An arginine on a loop of NirD, the small subunit of bacterial nitrite reductase, was the landmark of this site, with residues from the starting nanobody's framework, CDR2 and CDR3 gathered around it. All structures and binding effects described here were computed, and none was measured.

Target sequence: MIQTIVPTQSNCETIQWISICTLEDIYPNTGVCAWVNGEQIAIFRVVGREDETNRNAINNNQVYAISNYDPFSQAYVLSRGLVGDRNGVLKVASPIYKQNFCLATGRCLDDETVSLPVFPVRVVDGQVEVGFASAA

Starting nanobody: QVQLVESGGGLVQAGGSLRLSCAASRSNAIVYAMGWYRQAPGKQRELVADINLQGYTTYADSVKGRFTIARDNAKNTAYLQMNSLKPEDTAVYYCNANAYSDGHELLWGQGTQVTVSS

A model of the two together, with the target as the first chain:
């Protein structure tokens, strides 16, 4: 099981985790799209990359969840984008106009005024789960 | 609306250290990512460091090994520890947050001057 080690979420009382698929349903270094909790979410599986804070972790499968919406093309397409890195920053390039979005933070690497929602995501017992904060 | 409250910064000699803080207000906001950009005179604003809700971090190559970003999710506050400062680190540092409250918001702080003397 591949897990992301993170601080406890605190801006709501709980995180509701929703199971989406198995990790093996996502081909390495690609994404899938899921409609869950009112959001169209792109979920990426990244293999063979180390992020800078988890260098000592077993790093063979990392998952990321961002909005599937590309604001430049105004289309829900980011799950079909090209996964890669720019100077050590894991990112996805939109398949339409090729803007790059940081997988961890949602920031557009090509336009500092643009960002995307990102969602907590984890792998538990081979299941990919996306987290949503409960409204207070 | 989510608002950012920045603190830290100032003047320091080369080799010194500073710590910046940035707190996002509002109890019903989800702050997906927080970080710092910096802008030196005559240069484009550049990402320095950011951190997401799960603790994943990103650093500019020029600051790796010298700067550390952390966040306290209970307080929606990020901290940038800046060690081994160089004159080239002189810039206005802007806190930035990717948040959700009444909608998706990309928020910028007012900026904090950091000056490193040789």
């Amino acid at each position: 099981m591949i897990q992301t080690i993170v601080p406890t979420q605190s801006n709501c009382e709980t995180i509701q985790w929703i199971s989406i698929c198995t990790l093996e349903d996502i081909y390495p270094n690609t994404g899938v799209c899921a409609w869950v909790n009112g959001e169209q979410i792109a979920i990426f599986r990244v293999v063979g990359r180390e992020d800078e804070t988890n260098r000592n972790a077993i790093n063979n499968n990392q998952v990321y969840a961002i909005s599937n919406y590309d604001p430049f093309s105004q289309a829900y397409v980011l799950s079909r984008g090209l996964v890669g890195d720019r100077n050590g920053v894991l990112k996805v390039a939109s398949p339409i106009y090729k803007q790059n979005f940081c997988l961890a933070t949602g920031r557009c690497l090509d336009d500092e005024t643009v960002s995307l929602p990102v969602f907590p995501v984890r792998v538990v017992d081979g299941q990919v789960e996306v987290g949503f904060a409960s409204a207070a | 609306q989510v608002q950012l409250v920045e603190s830290g910064g100032g003047l320091v000699q080369a080799g010194g250290s500073l710590r910046l803080s940035c707190a996002a207000s509002r109890s019903n906001a989800i702050v997906y990512a927080m970080g710092w950009y910096r802008q030196a005179p005559g240069k484009q604003r550049e990402l320095v460091a950011d951190i997401n809700l799960q603790g994943y971090t990103t650093y500019a190559d020029s600051v790796k090994g010298r700067f550390t970003i952390a966040r306290d999710n209970a307080k929606n506050t990020a901290y940038l520890q800046m060690n081994s400062l160089k004159p080239e680190d002189t810039a206005v540092y802007y806190c930035n947050a990717n948040a959700y409250s009444d909608g998706h918001e990309l928020l910028w702080g007012q900026g904090t001057q950091v000056t490193v003397s040789s």

Numbering is sequential along each chain and follows no antibody scheme. The arginine was target Arg107. Every substitution was in the binder, and each variant was built on and compared with the working design, the best one up to that point.

## Ala33→Leu and Asn96→Gln

The complex bearing Ala33→Leu and Asn96→Gln was predicted to be far looser than the starting one. Ala33 in CDR1 had rested against target Thr105, while Asn96 in CDR3 hydrogen-bonded to target Arg107 through both backbone and side chain. The variant could not be placed reliably, perhaps because larger side chains crowded this spot.

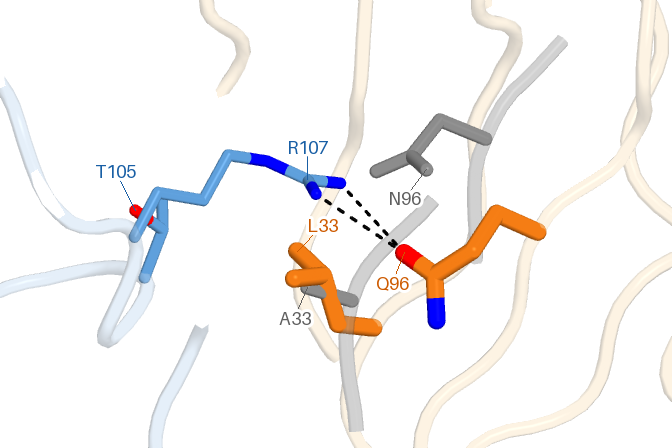
Ala33→Leu and Asn96→Gln, with old side chains in gray, new ones in orange, and target Thr105 and Arg107 in blue. Throughout, dashed lines are the polar contacts of just the one model drawn; the text goes by what most predictions agree on, which may be fewer bonds.

## Gly35→Glu and Gln54→Ile

Modelling placed Gly35→Glu with Gln54→Ile far below the starting design. Gly35 in CDR1 had grazed target Arg107, and Gln54 in CDR2 had lain against target Pro120 while hydrogen-bonding to the Val121 backbone. Isoleucine's side chain cannot make that bond, but no dependable binding mode emerged, and either change could have been responsible.

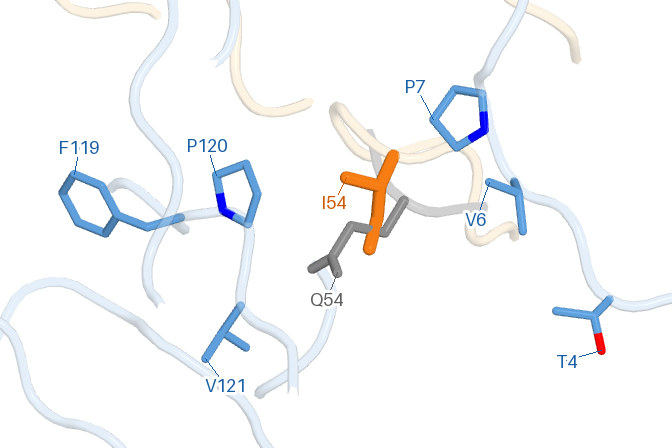
Gln54→Ile near target Phe119, Pro120 and Val121.

## Asn98→Leu and Leu106→Met

Asn98→Leu and Leu106→Met, both in CDR3, brought a predicted gain in complex formation. Asn98 had hydrogen-bonded to target Ser115 and the backbones of Thr105 and Leu116, whereas leucine packed against Arg107 and Ser115. Met106 kept the contacts with target Thr113 through Ser115 and also reached Glu112. The pose shifted and binder Lys64 lost its salt bridge to target Glu52, so packing may have outweighed polar losses. Both substitutions were kept.

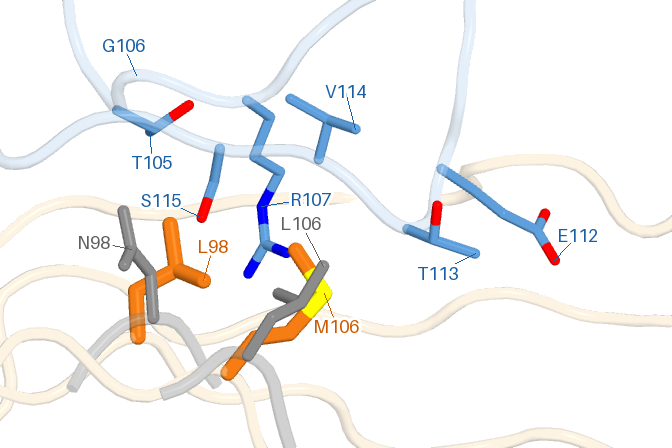
Asn98→Leu and Leu106→Met beside target Arg107 and Glu112 through Ser115.

## Val31→Tyr

The takeaway for Val31→Tyr was that predicted binding improved. Neither residue at this CDR1 position touched the target consistently, so the contacts did not explain the gain. Tyr31 joined the working design.

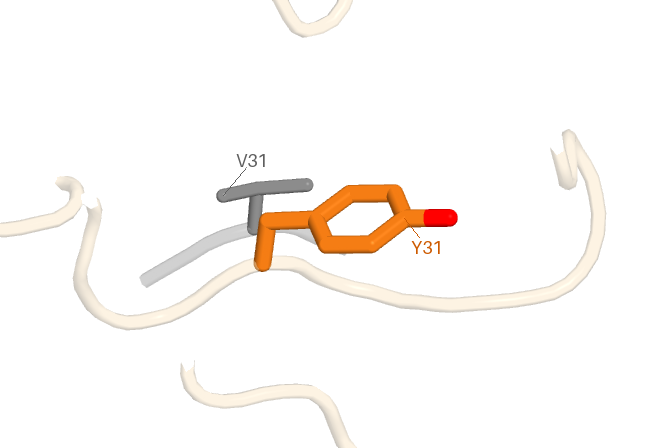
Val31→Tyr, with no target residue near enough to draw.

## Leu53→Phe and Tyr100→Phe

With Leu53→Phe and Tyr100→Phe, the complex was expected to be much looser. Leu53 in CDR2 had brushed target residues including Pro120 and Ala133, but Phe53 found no lasting partner. Position 100 in CDR3 went from skimming target Glu39 to packing against Pro120, Phe132 and Ala133. The binder moved, losing packing elsewhere at target Ala104, Arg107 and Ala133, apparently a poor trade.

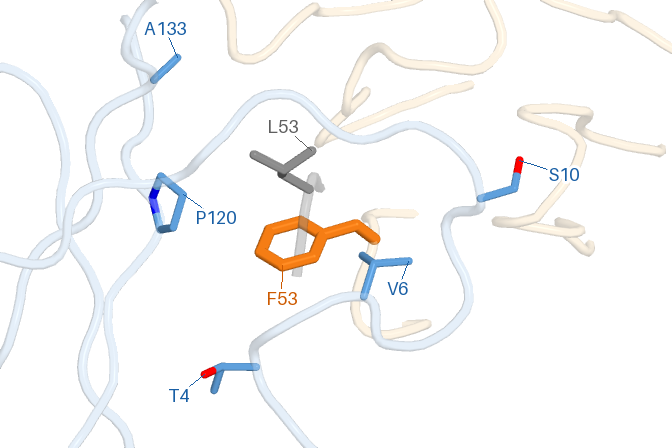
Leu53→Phe near target Ser10, Pro120 and Ala133.

## Gln54→Leu and Leu98→Gln

The calculations put Gln54→Leu with Leu98→Gln far below the working design. No trustworthy pose remained. Leu54 could not reproduce glutamine's hydrogen bond to the target Val121 backbone, and Gln98 put an amide where leucine had packed against target Arg107 and Ser115. Either could have mattered.

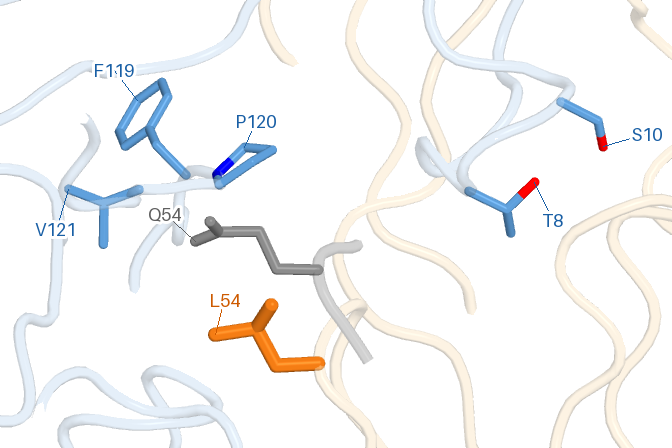
Gln54→Leu near target Thr8, Pro120 and Val121.

## Ser27→Lys and Gly55→Tyr

The computed consequence of Ser27→Lys and Gly55→Tyr was a gain in binding. Position 27 in CDR1 only grazed target Ala135, before and after. In CDR2, a backbone hydrogen bond from Gly55 to target Thr8 gave way to tyrosine's faint contact with Ser10. The benefit may have been indirect, since the pose shifted and binder His104 gained packing and a backbone hydrogen bond at target Ser115. Both substitutions were carried forward.

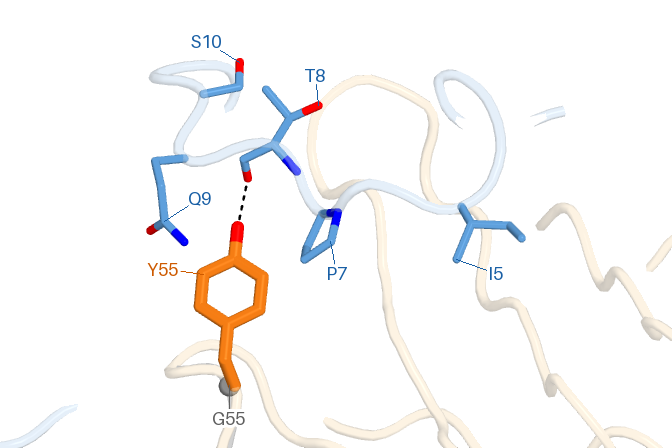
Gly55→Tyr alongside target Pro7 through Ser10.

## Asn52→Ile and Tyr55→Ala

For Asn52→Ile with Tyr55→Ala, predicted binding deteriorated sharply. Asn52 in CDR2 had sat against target Ala104 and hydrogen-bonded to its backbone, while Tyr55 had hardly reached the target. Losing the asparagine's bond seemed the likelier cause, though the variant gave no reliable structure to check.

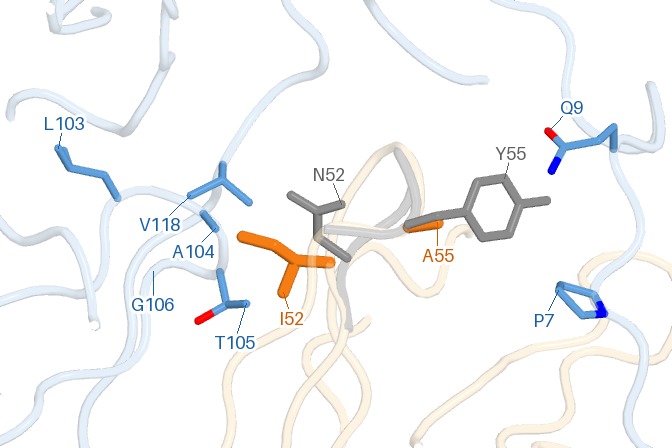
Asn52→Ile and Tyr55→Ala overlaid on the earlier pose, near target Gln9, Ala104 and Thr105.

## Asp50→Leu and Tyr55→His

The binder bearing Asp50→Leu and Tyr55→His was predicted to form a far looser complex. Asp50 in CDR2 had made a salt bridge with target Arg107 and a hydrogen bond to Thr105, and leucine's side chain can do neither. That probably mattered more than Tyr55's light touch on target Ser10, although the variant's placement was uncertain.

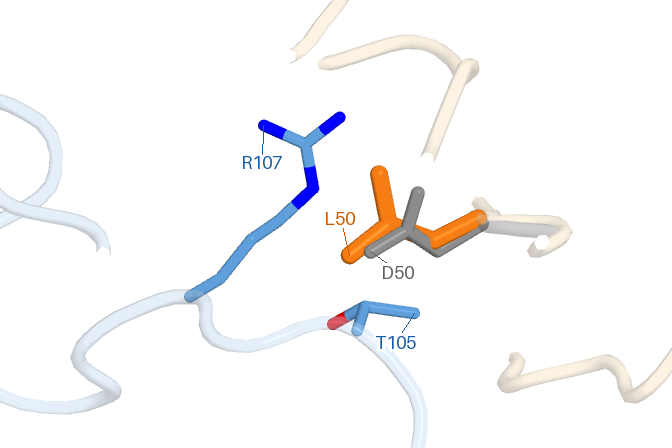
Asp50→Leu laid onto the earlier pose beside target Thr105 and Arg107.

## Asp50→Met and Asn96→Asp

Asp50→Met with Asn96→Asp landed far below the working design in the predictions. Both original residues had held target Arg107. The pair effectively moved a negative charge from CDR2 to CDR3, and no convincing pose survived, suggesting that the arginine needed precisely placed partners as well as nearby charge.

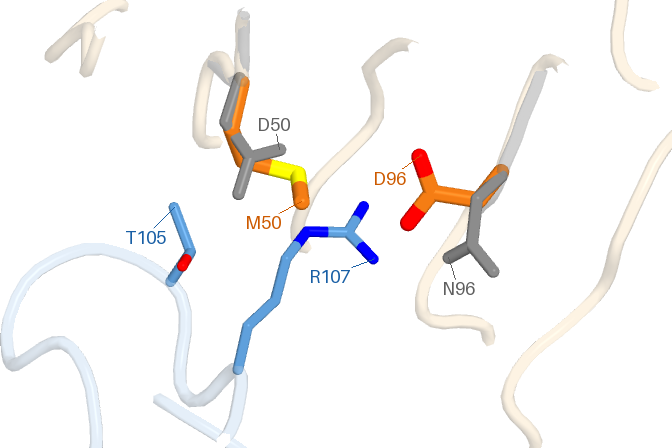
Asp50→Met and Asn96→Asp superimposed on the earlier pose, with target Thr105 and Arg107.

## Ile30→Val and His104→Gly

Ile30→Val and His104→Gly produced a modelled gain in binding. Valine preserved CDR1's packing against target Ala133 through Ala135, while glycine gave up the CDR3 histidine's contacts with target Ser115 and Pro117. As the binder shifted, its Tyr32 hydrogen-bonded to the target Leu116 backbone, and its Leu53 and Tyr100 settled against target Pro120 and Pro117, respectively. Trimming side chains may have allowed this fit. Both changes entered the working design.

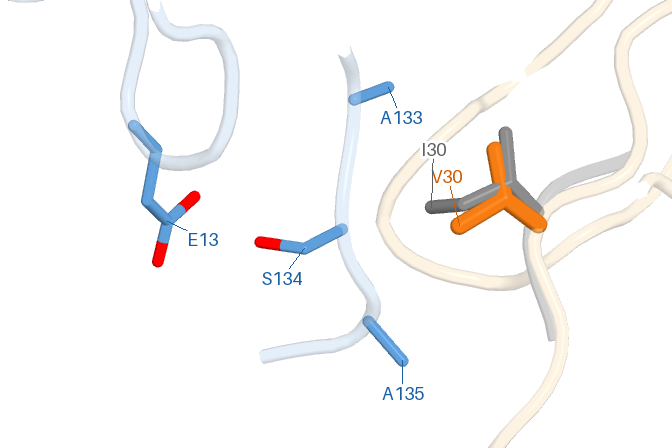
Ile30→Val beside target Ala133, Ser134 and Ala135.

## Leu53→Phe and Tyr56→Asn

The upshot of Leu53→Phe with Tyr56→Asn was much weaker predicted binding. Phe53 kept target Pro120 and added Ile15. Also in CDR2, Asn56 kept target Ala104 but exchanged packing against Tyr64 for hydrogen bonds to Asn59 and Asn61. The pose changed, and binder Val30 lost target Ser134 and Ala135. The new contacts apparently did not repay the lost packing.

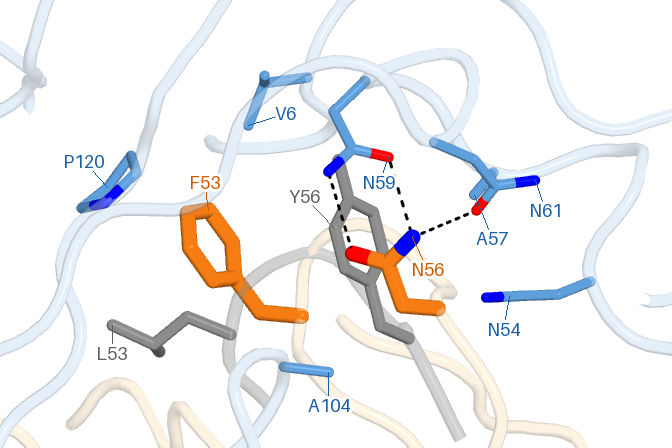
Leu53→Phe and Tyr56→Asn among target Asn59, Asn61, Ala104 and Pro120.

## Tyr32→Phe and Met106→Leu

The complex carrying Tyr32→Phe and Met106→Leu was computed to be far looser. Tyr32 in CDR1 had lain along target Leu116 through Val118, and Met106 against target Thr113. The variant had no well-defined pose. Since the starting design had accommodated Leu106, suspicion fell on losing the tyrosine hydroxyl and its bond to the target Leu116 backbone.

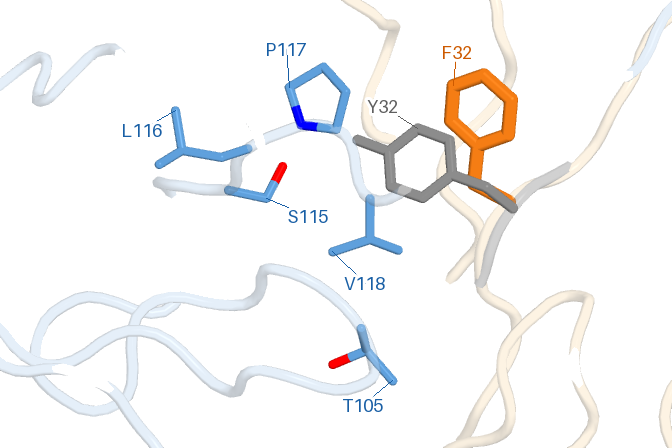
Tyr32→Phe overlaid on the earlier pose, with target Leu116, Pro117 and Val118.

## Leu53→Arg

Modelling ranked Leu53→Arg far below the working design. Arginine traded packing against target Pro120 for a salt bridge with Glu13. In the shifted pose, binder Tyr37 gained a hydrogen bond to target Arg107, but binder Tyr32 lost its bond to target Leu116, and binder Val30 and Gln54 came off target Ala135 and Pro120. The salt bridge seemingly came at the expense of the wider fit.

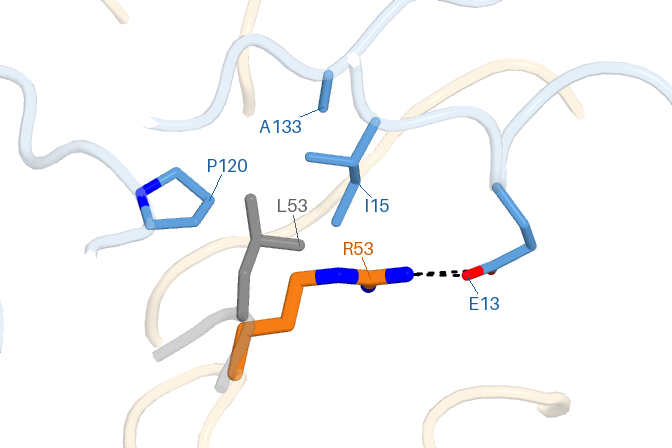
Leu53→Arg near target Glu13, Ile15 and Pro120.

## Leu98→Thr and Met106→Asn

Leu98→Thr and Met106→Asn meant a large predicted loss in binding. Threonine scarcely reached target Arg107 and Ser115, where leucine had packed. Asn106 replaced packing against target Thr113 with hydrogen bonds to its backbone and to Ser115. The binder moved, losing its Tyr32 hydrogen bond and the packing of its Ala33 and Arg45 against target Thr105 and Glu112. Shorter polar side chains probably filled this area less well.

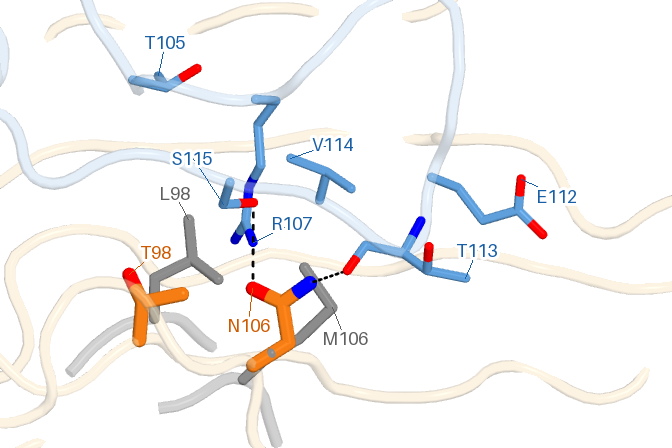
Leu98→Thr and Met106→Asn beside target Arg107, Thr113 and Ser115.

## Val30→Phe and Tyr56→Thr

With Val30→Phe and Tyr56→Thr, expected binding fell steeply. In a shifted pose, Phe30 kept target Ala133 and reached Glu13 but left Ser134 and Ala135. Thr56 retained target Ala104 and lost Tyr64. Either excess bulk in CDR1 or the missing CDR2 ring could have accounted for the drop.

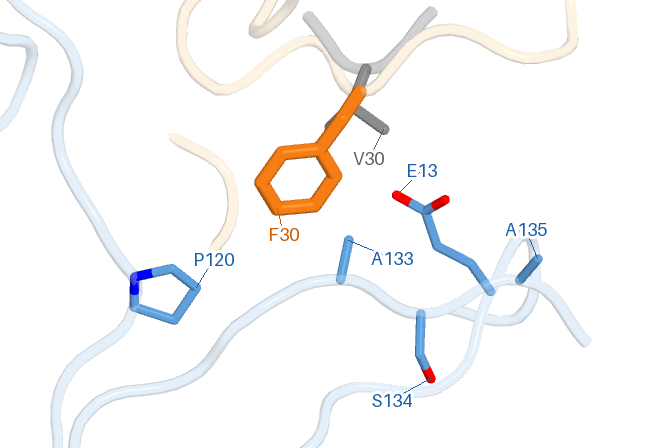
Val30→Phe near target Glu13 and Ala133 through Ala135.

## The final design and what the predictions favored

The best design, predicted to bind far better than the start, carried Ser27→Lys, Ile30→Val, Val31→Tyr, Gly55→Tyr, Asn98→Leu, His104→Gly and Leu106→Met.

Final sequence: QVQLVESGGGLVQAGGSLRLSCAASRKNAVYYAMGWYRQAPGKQRELVADINLQYYTTYADSVKGRFTIARDNAKNTAYLQMNSLKPEDTAVYYCNALAYSDGGEMLWGQGTQVTVSS

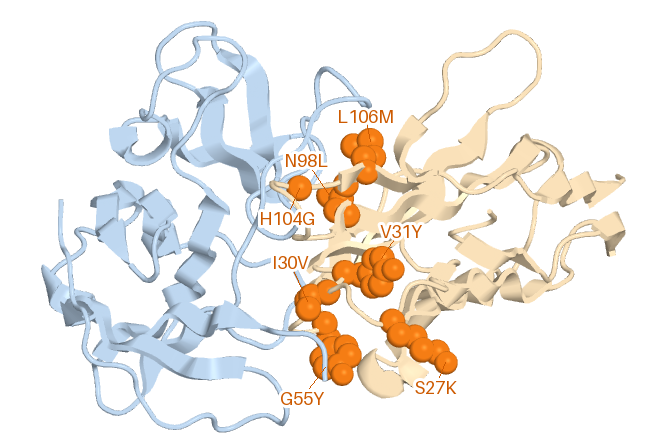
The whole final complex, with the target in pale blue, the binder in pale orange and side chains differing from the start as orange spheres.

Most substitutions came in pairs, so preferences at single positions are largely inferred. The predictions favored a precise polar core, with binder Asp50 and Asn96 holding target Arg107 and a small Ala33 against target Thr105. They also favored side chains that hydrogen-bonded to the target backbone: binder Tyr32, Asn52 and Gln54, reaching Leu116, Ala104 and Val121, respectively.

Around that core, they favored well-sized packing residues: binder Val30 on the target's C-terminal tail, Leu53 on target Pro120, Tyr56 on target Tyr64, Leu98 on target Arg107 and Ser115, and Met106 on target Thr113. The changes to avoid were stripping the polar anchors, adding bulk at binder positions 30, 33 or 53, putting arginine at 53, and swapping packing residues for short polar ones, even when new hydrogen bonds appeared.